Scientist: How does a minibinder cover a largely helical site where exposed aromatic and aliphatic side chains lie among charged ones? It has to shield the greasy parts from water without stranding a charge. The target is a plasmid stabilization protein from the PVC group of bacteria, possibly a single domain of it.

Target sequence: MPAKIYRAAQTRLLEIWNYTERIWGEKQADAYIRELVDAANLAGDERHRWRPLRERTLPGVFFVRHRHHYIFFRELSGGTLGVISILHENMDIPARLREDARSG

Starting binder: MSEEEEEEEEIEEIVLESGKKRLIEVAYEVLPPEDAEEFKEALRRDSESAAELLRKIGEVNEEVVDRVFSESWSEIYRVLERERRRRRRRRR

Co-folded model of the target and the binder:
């Protein structure tokens, strides 16, 4: 049930936390990060909500949406999700996702 | 502090300033004028005062608060991507 959040996705979560904290304060930043992690964990139980990525260089990647962020992941053996990245819809998704999928 | 860290701080300040400006614009669009003025003044003083005011408003109108919150992220990431593209073009 708990998703495995890879290092690149952890870095994205920290970035989101930092900007949210600077504008809205620590309590709001903590709450939103929890929402994103909860959404990632829940995705493993809600396969019907998965959207396939249309990127040929990244086969087997799916995503779900939480508010205006997309959570990108692959299904691992045993059914656990490996979260590759978490990106805002206004980012250059193909470019940022290729960066994150490449890093360990 | 390295030059790279100074450049990242400059980008961060630009992003944060743009995000706060957008918050004020949206506040005037969705809140009564008196509430929008109070929010603007609170935001100028500190982020926590503004957040607390908005949360109290959200107890009655959660959708409006979500709108203001969502718009700041949209602006933040729009400006961040623009500034990062400018940085890459200058790096050779």
């Amino acid at each position: 049930m708990p998703a495995k959040i890879y290092r690149a996705a952890q870095t994205r979560l920290l970035e989101i936390w930092n900007y949210t904290e600077r504008i809205w304060g620590e309590k709001q930043a903590d709450a939103y990060i929890r929402e994103l992690v909860d959404a990632a964990n829940l995705a493993g139980d809600e396969r019907h909500r998965w959207r396939p990525l249309r990127e040929r260089t990244l086969p087997g990647v799916f995503f779900v949406r939480h508010r205006h962020h997309y959570i990108f992941f692959r299904e691992l053996s045993g059914g656990t999700l490996g979260v590759i990245s978490i990106l805002h819809e206004n980012m250059d998704i193909p470019a940022r996702l290729r960066e994150d999928a490449r890093s360990g | 502090m390295s030059e790279e860290e100074e450049e990242e701080e400059e980008i961060e300040e630009i992003v944060l300033e743009s995000g706060k400006k957008r918050l004020i614009e949206v506040a005037y669009e969705v809140l009564p004028p008196e509430d929008a003025e109070e929010f603007k003044e609170a935001l100028r003083r500190d982020s926590e005062s503004a957040a607390e005011l908005l949360r109290k408003i959200g107890e009655v109108n959660e959708e409006v608060v979500d709108r203001v919150f969502s718009e700041s992220w949209s602006e933040i990431y729009r400006v961040l991507e623009r500034e990062r593209r400018r940085r890459r073009r200058r790096r050779r």

Colleague: The structures and binding effects we discuss are model predictions, so experiments could tell a different story. The binder meets the site mainly through helices 1, 3 and 4. Each mutant is compared with the working design, meaning the best binder so far.

Scientist: What does L80T do? That leucine in binder helix 4 only grazes target E15 and Y19.

Colleague: Computed binding goes down, and the mutant has no reliable placement on the target. So light a contact hardly explains that, though beta-branched threonine may support the helix less well than leucine.

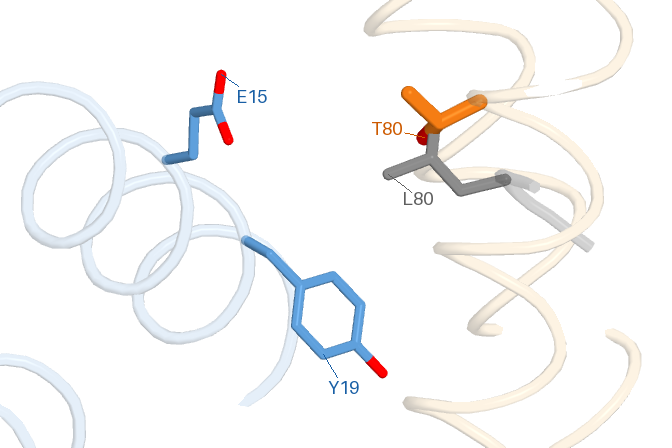
Binder mutation L80T is shown near target E15 and Y19, with the old side chain gray, the new one orange and target residues blue. These views use one predicted model apiece and draw its polar contacts as dashes; the description keeps to bonds found in a majority of the models.

Scientist: And E13S, in helix 1, where the glutamate brushes target R22?

Colleague: The score is essentially unchanged, so E13 stays. Serine makes no lasting contact, while binder S72 gains packing against target W24 and binder V68 loses it. The glutamate probably contributes little at this stage.

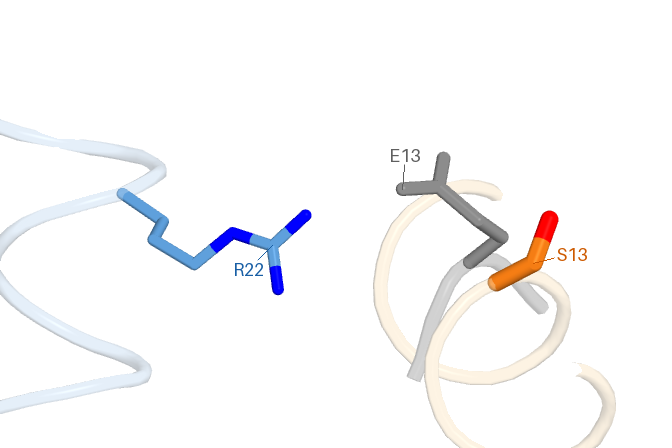
Binder mutation E13S is shown with target R22.

Scientist: F69N/Y77L replaces two rings in helix 4. Binder F69 rests against target T20, W24 and Q28, and Y77 against target H88 and M91.

Colleague: That pair is expected to reduce affinity sharply. No dependable complex emerges. Losing two broad packing surfaces is a plausible cause, but their shares cannot be separated.

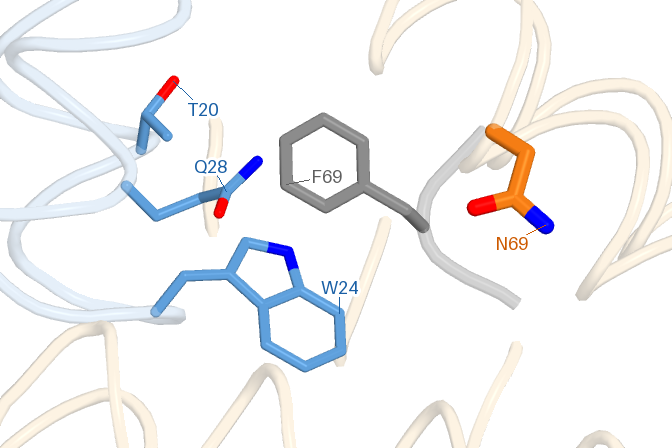
F69N is shown with target T20, W24 and Q28, the mutant overlaid on the earlier design's pose.

Scientist: What about E48T/R84F? E48 in helix 3 lies against target G25, while R84 in helix 4 forms a salt bridge with target E15 near the positive target R12.

Colleague: It is far inferior by the score, and its binding mode is uncertain. Losing the salt bridge may cost more than relieving the repulsion saves, although the threonine could also be responsible.

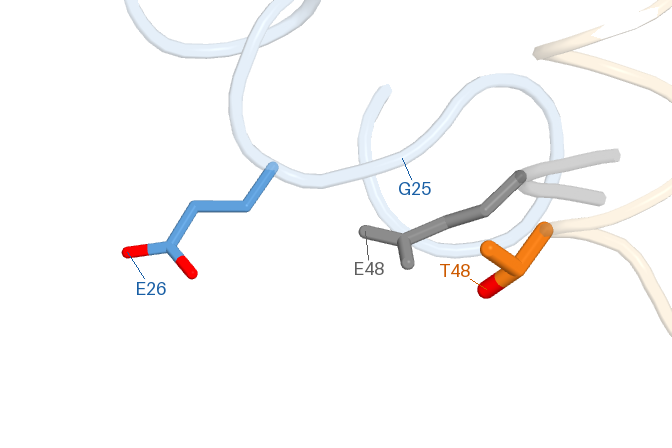
Binder mutation E48T is shown beside target G25 and E26.

Scientist: Take L16Q/A51N. L16 in helix 1 contacts target Y19, R22 and I23, and A51 in helix 3 touches target W24.

Colleague: Computed binding falls, with no trustworthy pose to inspect. Both mutations bring amides to largely nonpolar contacts, where they might shed water without finding hydrogen-bond partners.

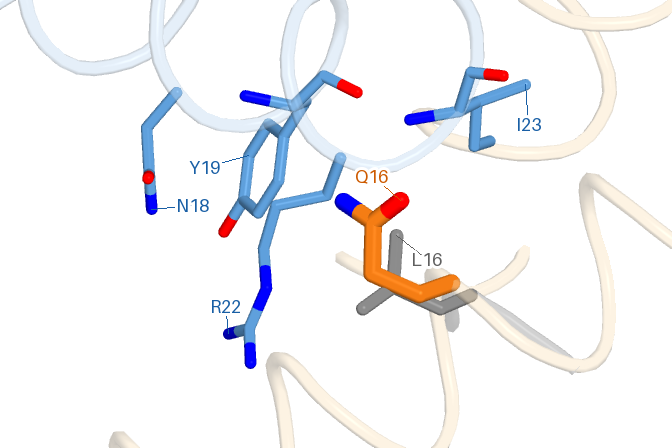
Binder mutation L16Q is shown among target N18, Y19, R22 and I23.

Scientist: How does I76V/Y77M fare? In helix 4, I76 meets target Y19 and I23, and Y77 again covers target H88 and M91.

Colleague: Predicted affinity drops a long way, and the new contacts cannot be read with confidence. Valine has a shorter reach and methionine lacks a flat ring, so shape may matter here beyond hydrophobicity. Either mutation could dominate.

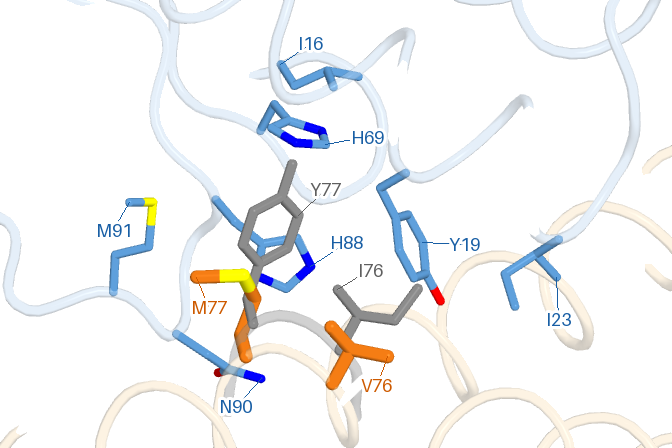
I76V/Y77M is shown with target residues including Y19, I23, H88 and M91.

Scientist: What happens with E48V alone, at the contact with target loop residue G25?

Colleague: It is inferior by the score and has no well-defined docking position. Valine removes a charge and is a poorer helix former, either of which might matter.

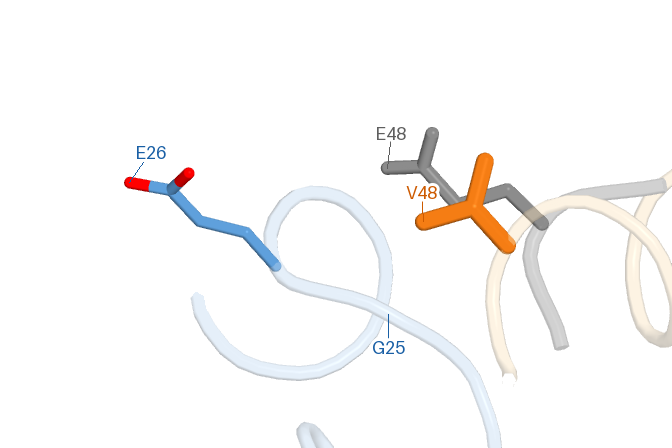
Binder mutation E48V is shown next to target G25 and E26.

Scientist: And E48Y, putting a ring where glutamate meets that same glycine?

Colleague: This is also expected to reduce affinity, again without a reliable pose. Tyrosine is not beta-branched, so branching cannot be the whole explanation. Threonine, valine and tyrosine all remove the carboxylate, hinting that charge or solvation matters, but the glycine contact does not reveal why.

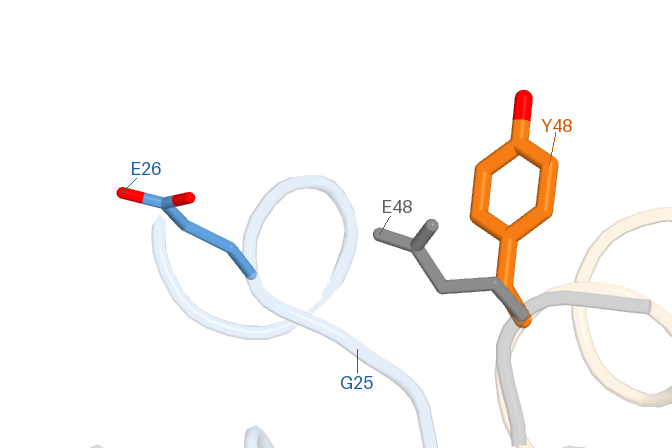
Binder mutation E48Y is shown alongside target G25 and E26.

Scientist: R88 in helix 4 sits near another positive charge, target R96. What does R88M do?

Colleague: Computed binding holds about level. Methionine removes the apparent repulsion but finds no steady partner, suggesting that this charge pairing costs little. The starting binder remains the working design.

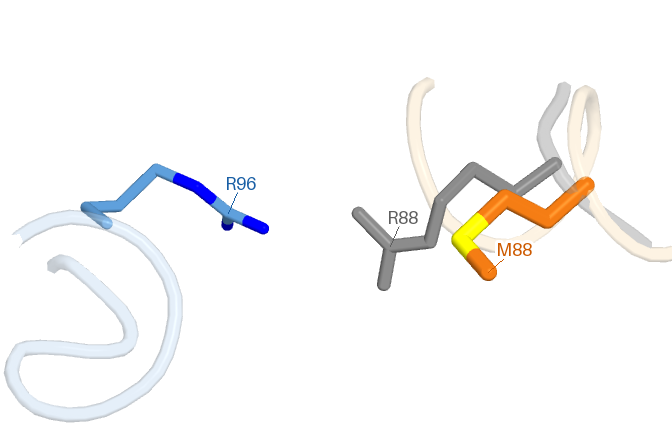
Binder mutation R88M is shown with target R96.

Scientist: Consider E12Y/F69S. E12 in helix 1 forms a salt bridge with target R22, and F69 has its contacts with target T20, W24 and Q28.

Colleague: A large loss of affinity is expected, and no convincing bound arrangement appears. Both mutants with a small polar residue at binder position 69 fare badly, which suggests the ring matters. Each carries a second mutation, however, and here a salt bridge goes too.

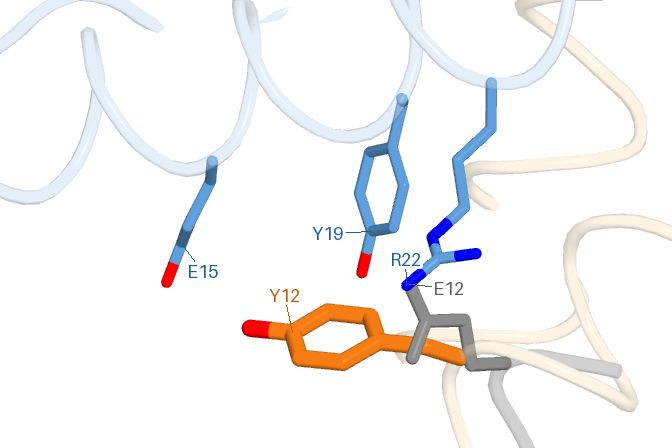
Binder mutation E12Y is shown near target E15, Y19 and R22.

Scientist: What about W73M? This helix 4 tryptophan hydrogen-bonds to target T20 and presses against target T20, Y32 and H69.

Colleague: Computed binding goes up greatly, and this becomes the working design. Methionine keeps the packing with target T20 but gives up the hydrogen bond and the other two contacts. Meanwhile binder E12 gains contact with target Y19. Perhaps the rigid indole is too bulky here, and a slimmer, flexible chain lets the helices settle better.

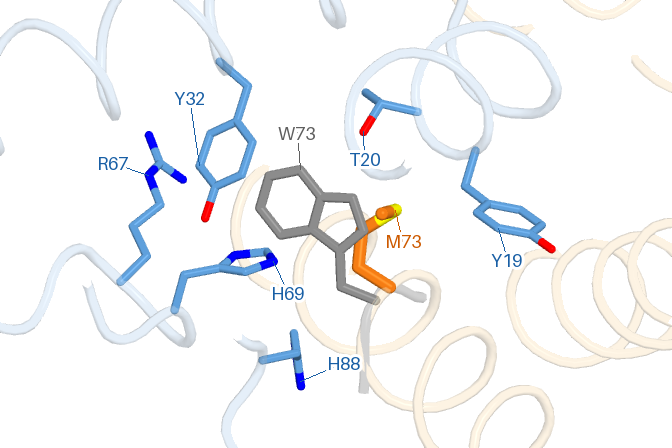
Binder mutation W73M is shown amid target residues including T20, Y32 and H69.

Scientist: With M73 in place, binder F69 touches target T20, W24, Q28 and Y32. What does F69Y change?

Colleague: The score barely moves, so phenylalanine stays. Tyrosine retains target W24 and Q28 but loses T20 and Y32, while binder E48 picks up contact with target G25. The ring seems sufficient, with no net benefit from the hydroxyl.

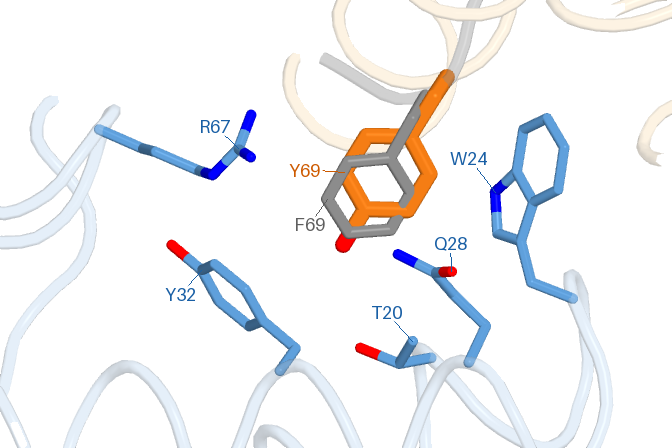
Binder mutation F69Y is shown with target T20, W24, Q28, Y32 and R67.

Scientist: L23A shortens a helix 1 leucine that leans on target W24. How does that come out?

Colleague: It is expected to enhance affinity and joins W73M in the working design. Alanine still touches target W24, and F39 from binder helix 2 now reaches that ring. Binder V68 loses its packing there, and binder S72 its hydrogen bond. The smaller side chain may give the target tryptophan room to nestle differently among the helices.

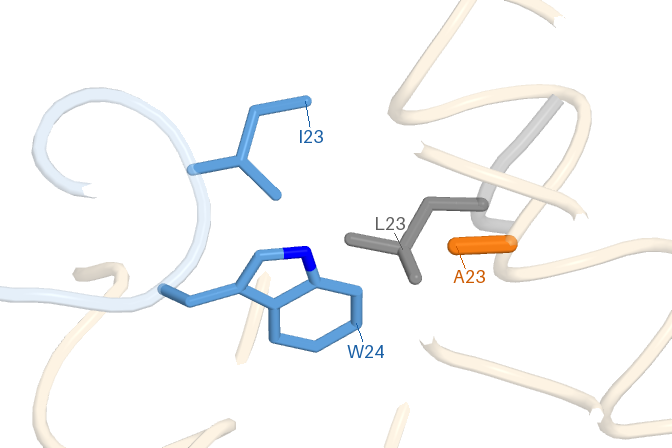
Binder mutation L23A is shown beside target I23 and W24.

Scientist: And L16K, at the leucine lying across target Y19, R22 and I23?

Colleague: That mutant is far inferior by the score, so leucine stays. Lysine still meets target Y19 and R22, but loses I23 and brings its positive charge close to R22. Binder A23 and F39 also lose target W24, and binder M73 loses target T20. Repulsion may dislodge the neighboring packing. Together with the earlier glutamine pair, this suggests a preference for a nonpolar side chain.

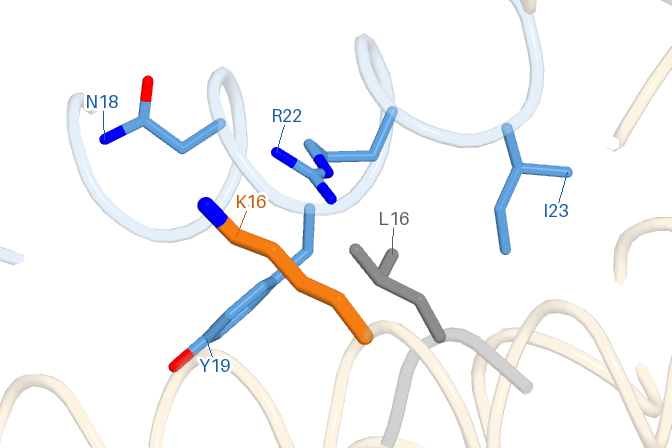
Binder mutation L16K is shown against target N18, Y19, R22 and I23.

Scientist: E81 in helix 4 touches target M91 and D92. It shares a negative charge with that aspartate and forms a salt bridge with target R96. What does E81Q do?

Colleague: Computed binding goes down, and the glutamate is retained. Glutamine preserves both packing contacts but has neither charge interaction, and binder L16 slips off target I23. The attraction to the arginine probably outweighs the repulsion from the aspartate.

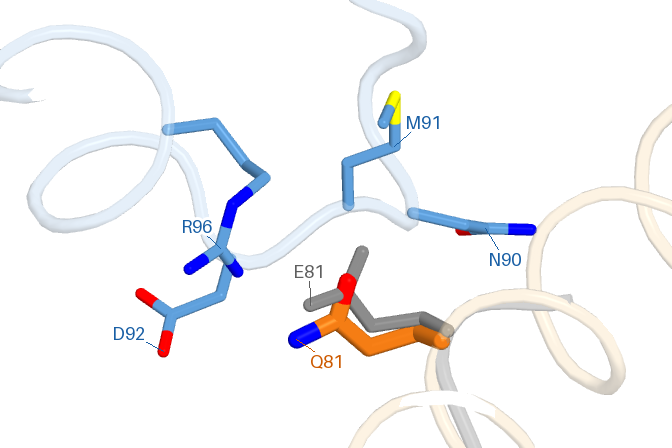
Binder mutation E81Q is shown near target N90, M91, D92 and R96.

Scientist: What about S70D/Y77F in helix 4? S70 now only skims target H68, and Y77 lies on target H88 and M91.

Colleague: It is superior by the score, and both mutations are kept. Aspartate forms a salt bridge with target R67 and settles against H68. Phenylalanine holds target H88 and M91 and adds I16. Elsewhere, binder V68 regains target W24, binder F69 reaches target R67, and binder M73 loses a contact with target Y19. The new charge pair, the less polar ring or both could account for the gain.

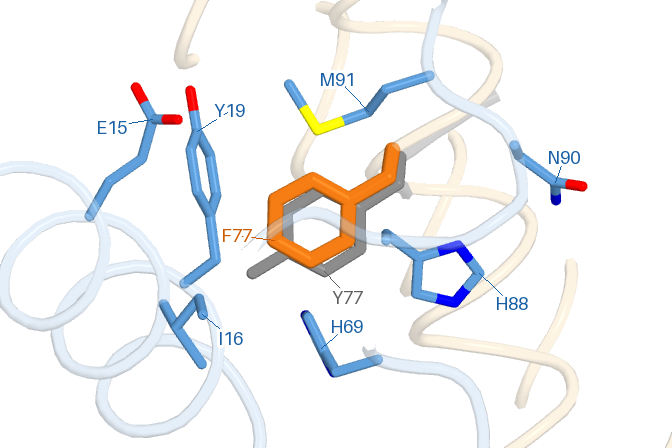
Binder mutation Y77F is shown with target residues including I16, H88 and M91.

Scientist: Which design is best overall?

Colleague: The one carrying L23A/S70D/W73M/Y77F. It is far superior to the start by the score, and its interface is predicted with confidence.

Final binder: MSEEEEEEEEIEEIVLESGKKRAIEVAYEVLPPEDAEEFKEALRRDSESAAELLRKIGEVNEEVVDRVFDESMSEIFRVLERERRRRRRRRR

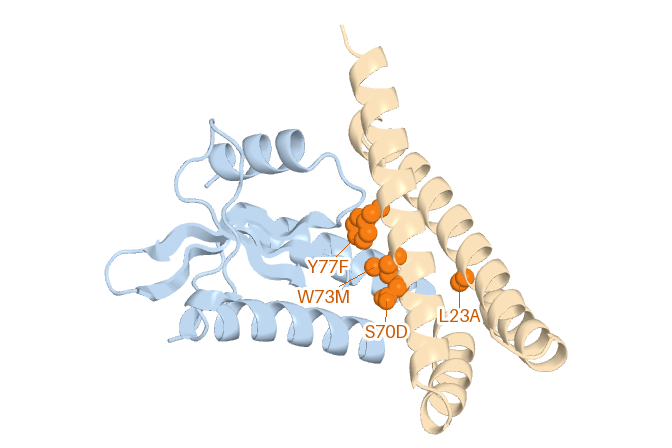
The whole final complex is shown with the target pale blue, the binder pale orange and side chains that differ from the start as orange spheres.

Scientist: So what does this target want from a binder?

Colleague: The predictions favor a nonpolar center with carefully sized side chains. Binder L16 and I76 cover target Y19 and I23. An aromatic ring at binder position 69 meets target W24, and another at 77 meets target I16, H88 and M91, though the case for needing those rings rests on paired mutations. Smaller residues are favored at two binder positions: methionine over tryptophan at 73, and alanine over leucine at 23.

Around that center, the favored design pairs charges: binder E12 with target R22, binder D66 and D70 with target R67, binder E81 with target R96, and binder R84 with target E15. Of these, only E81 is probed by a single mutation. The predictions argue against neutralizing it, placing a positive charge at binder position 16, putting threonine at 80, trading E48 for valine or tyrosine, or stripping the rings from 69 and 77.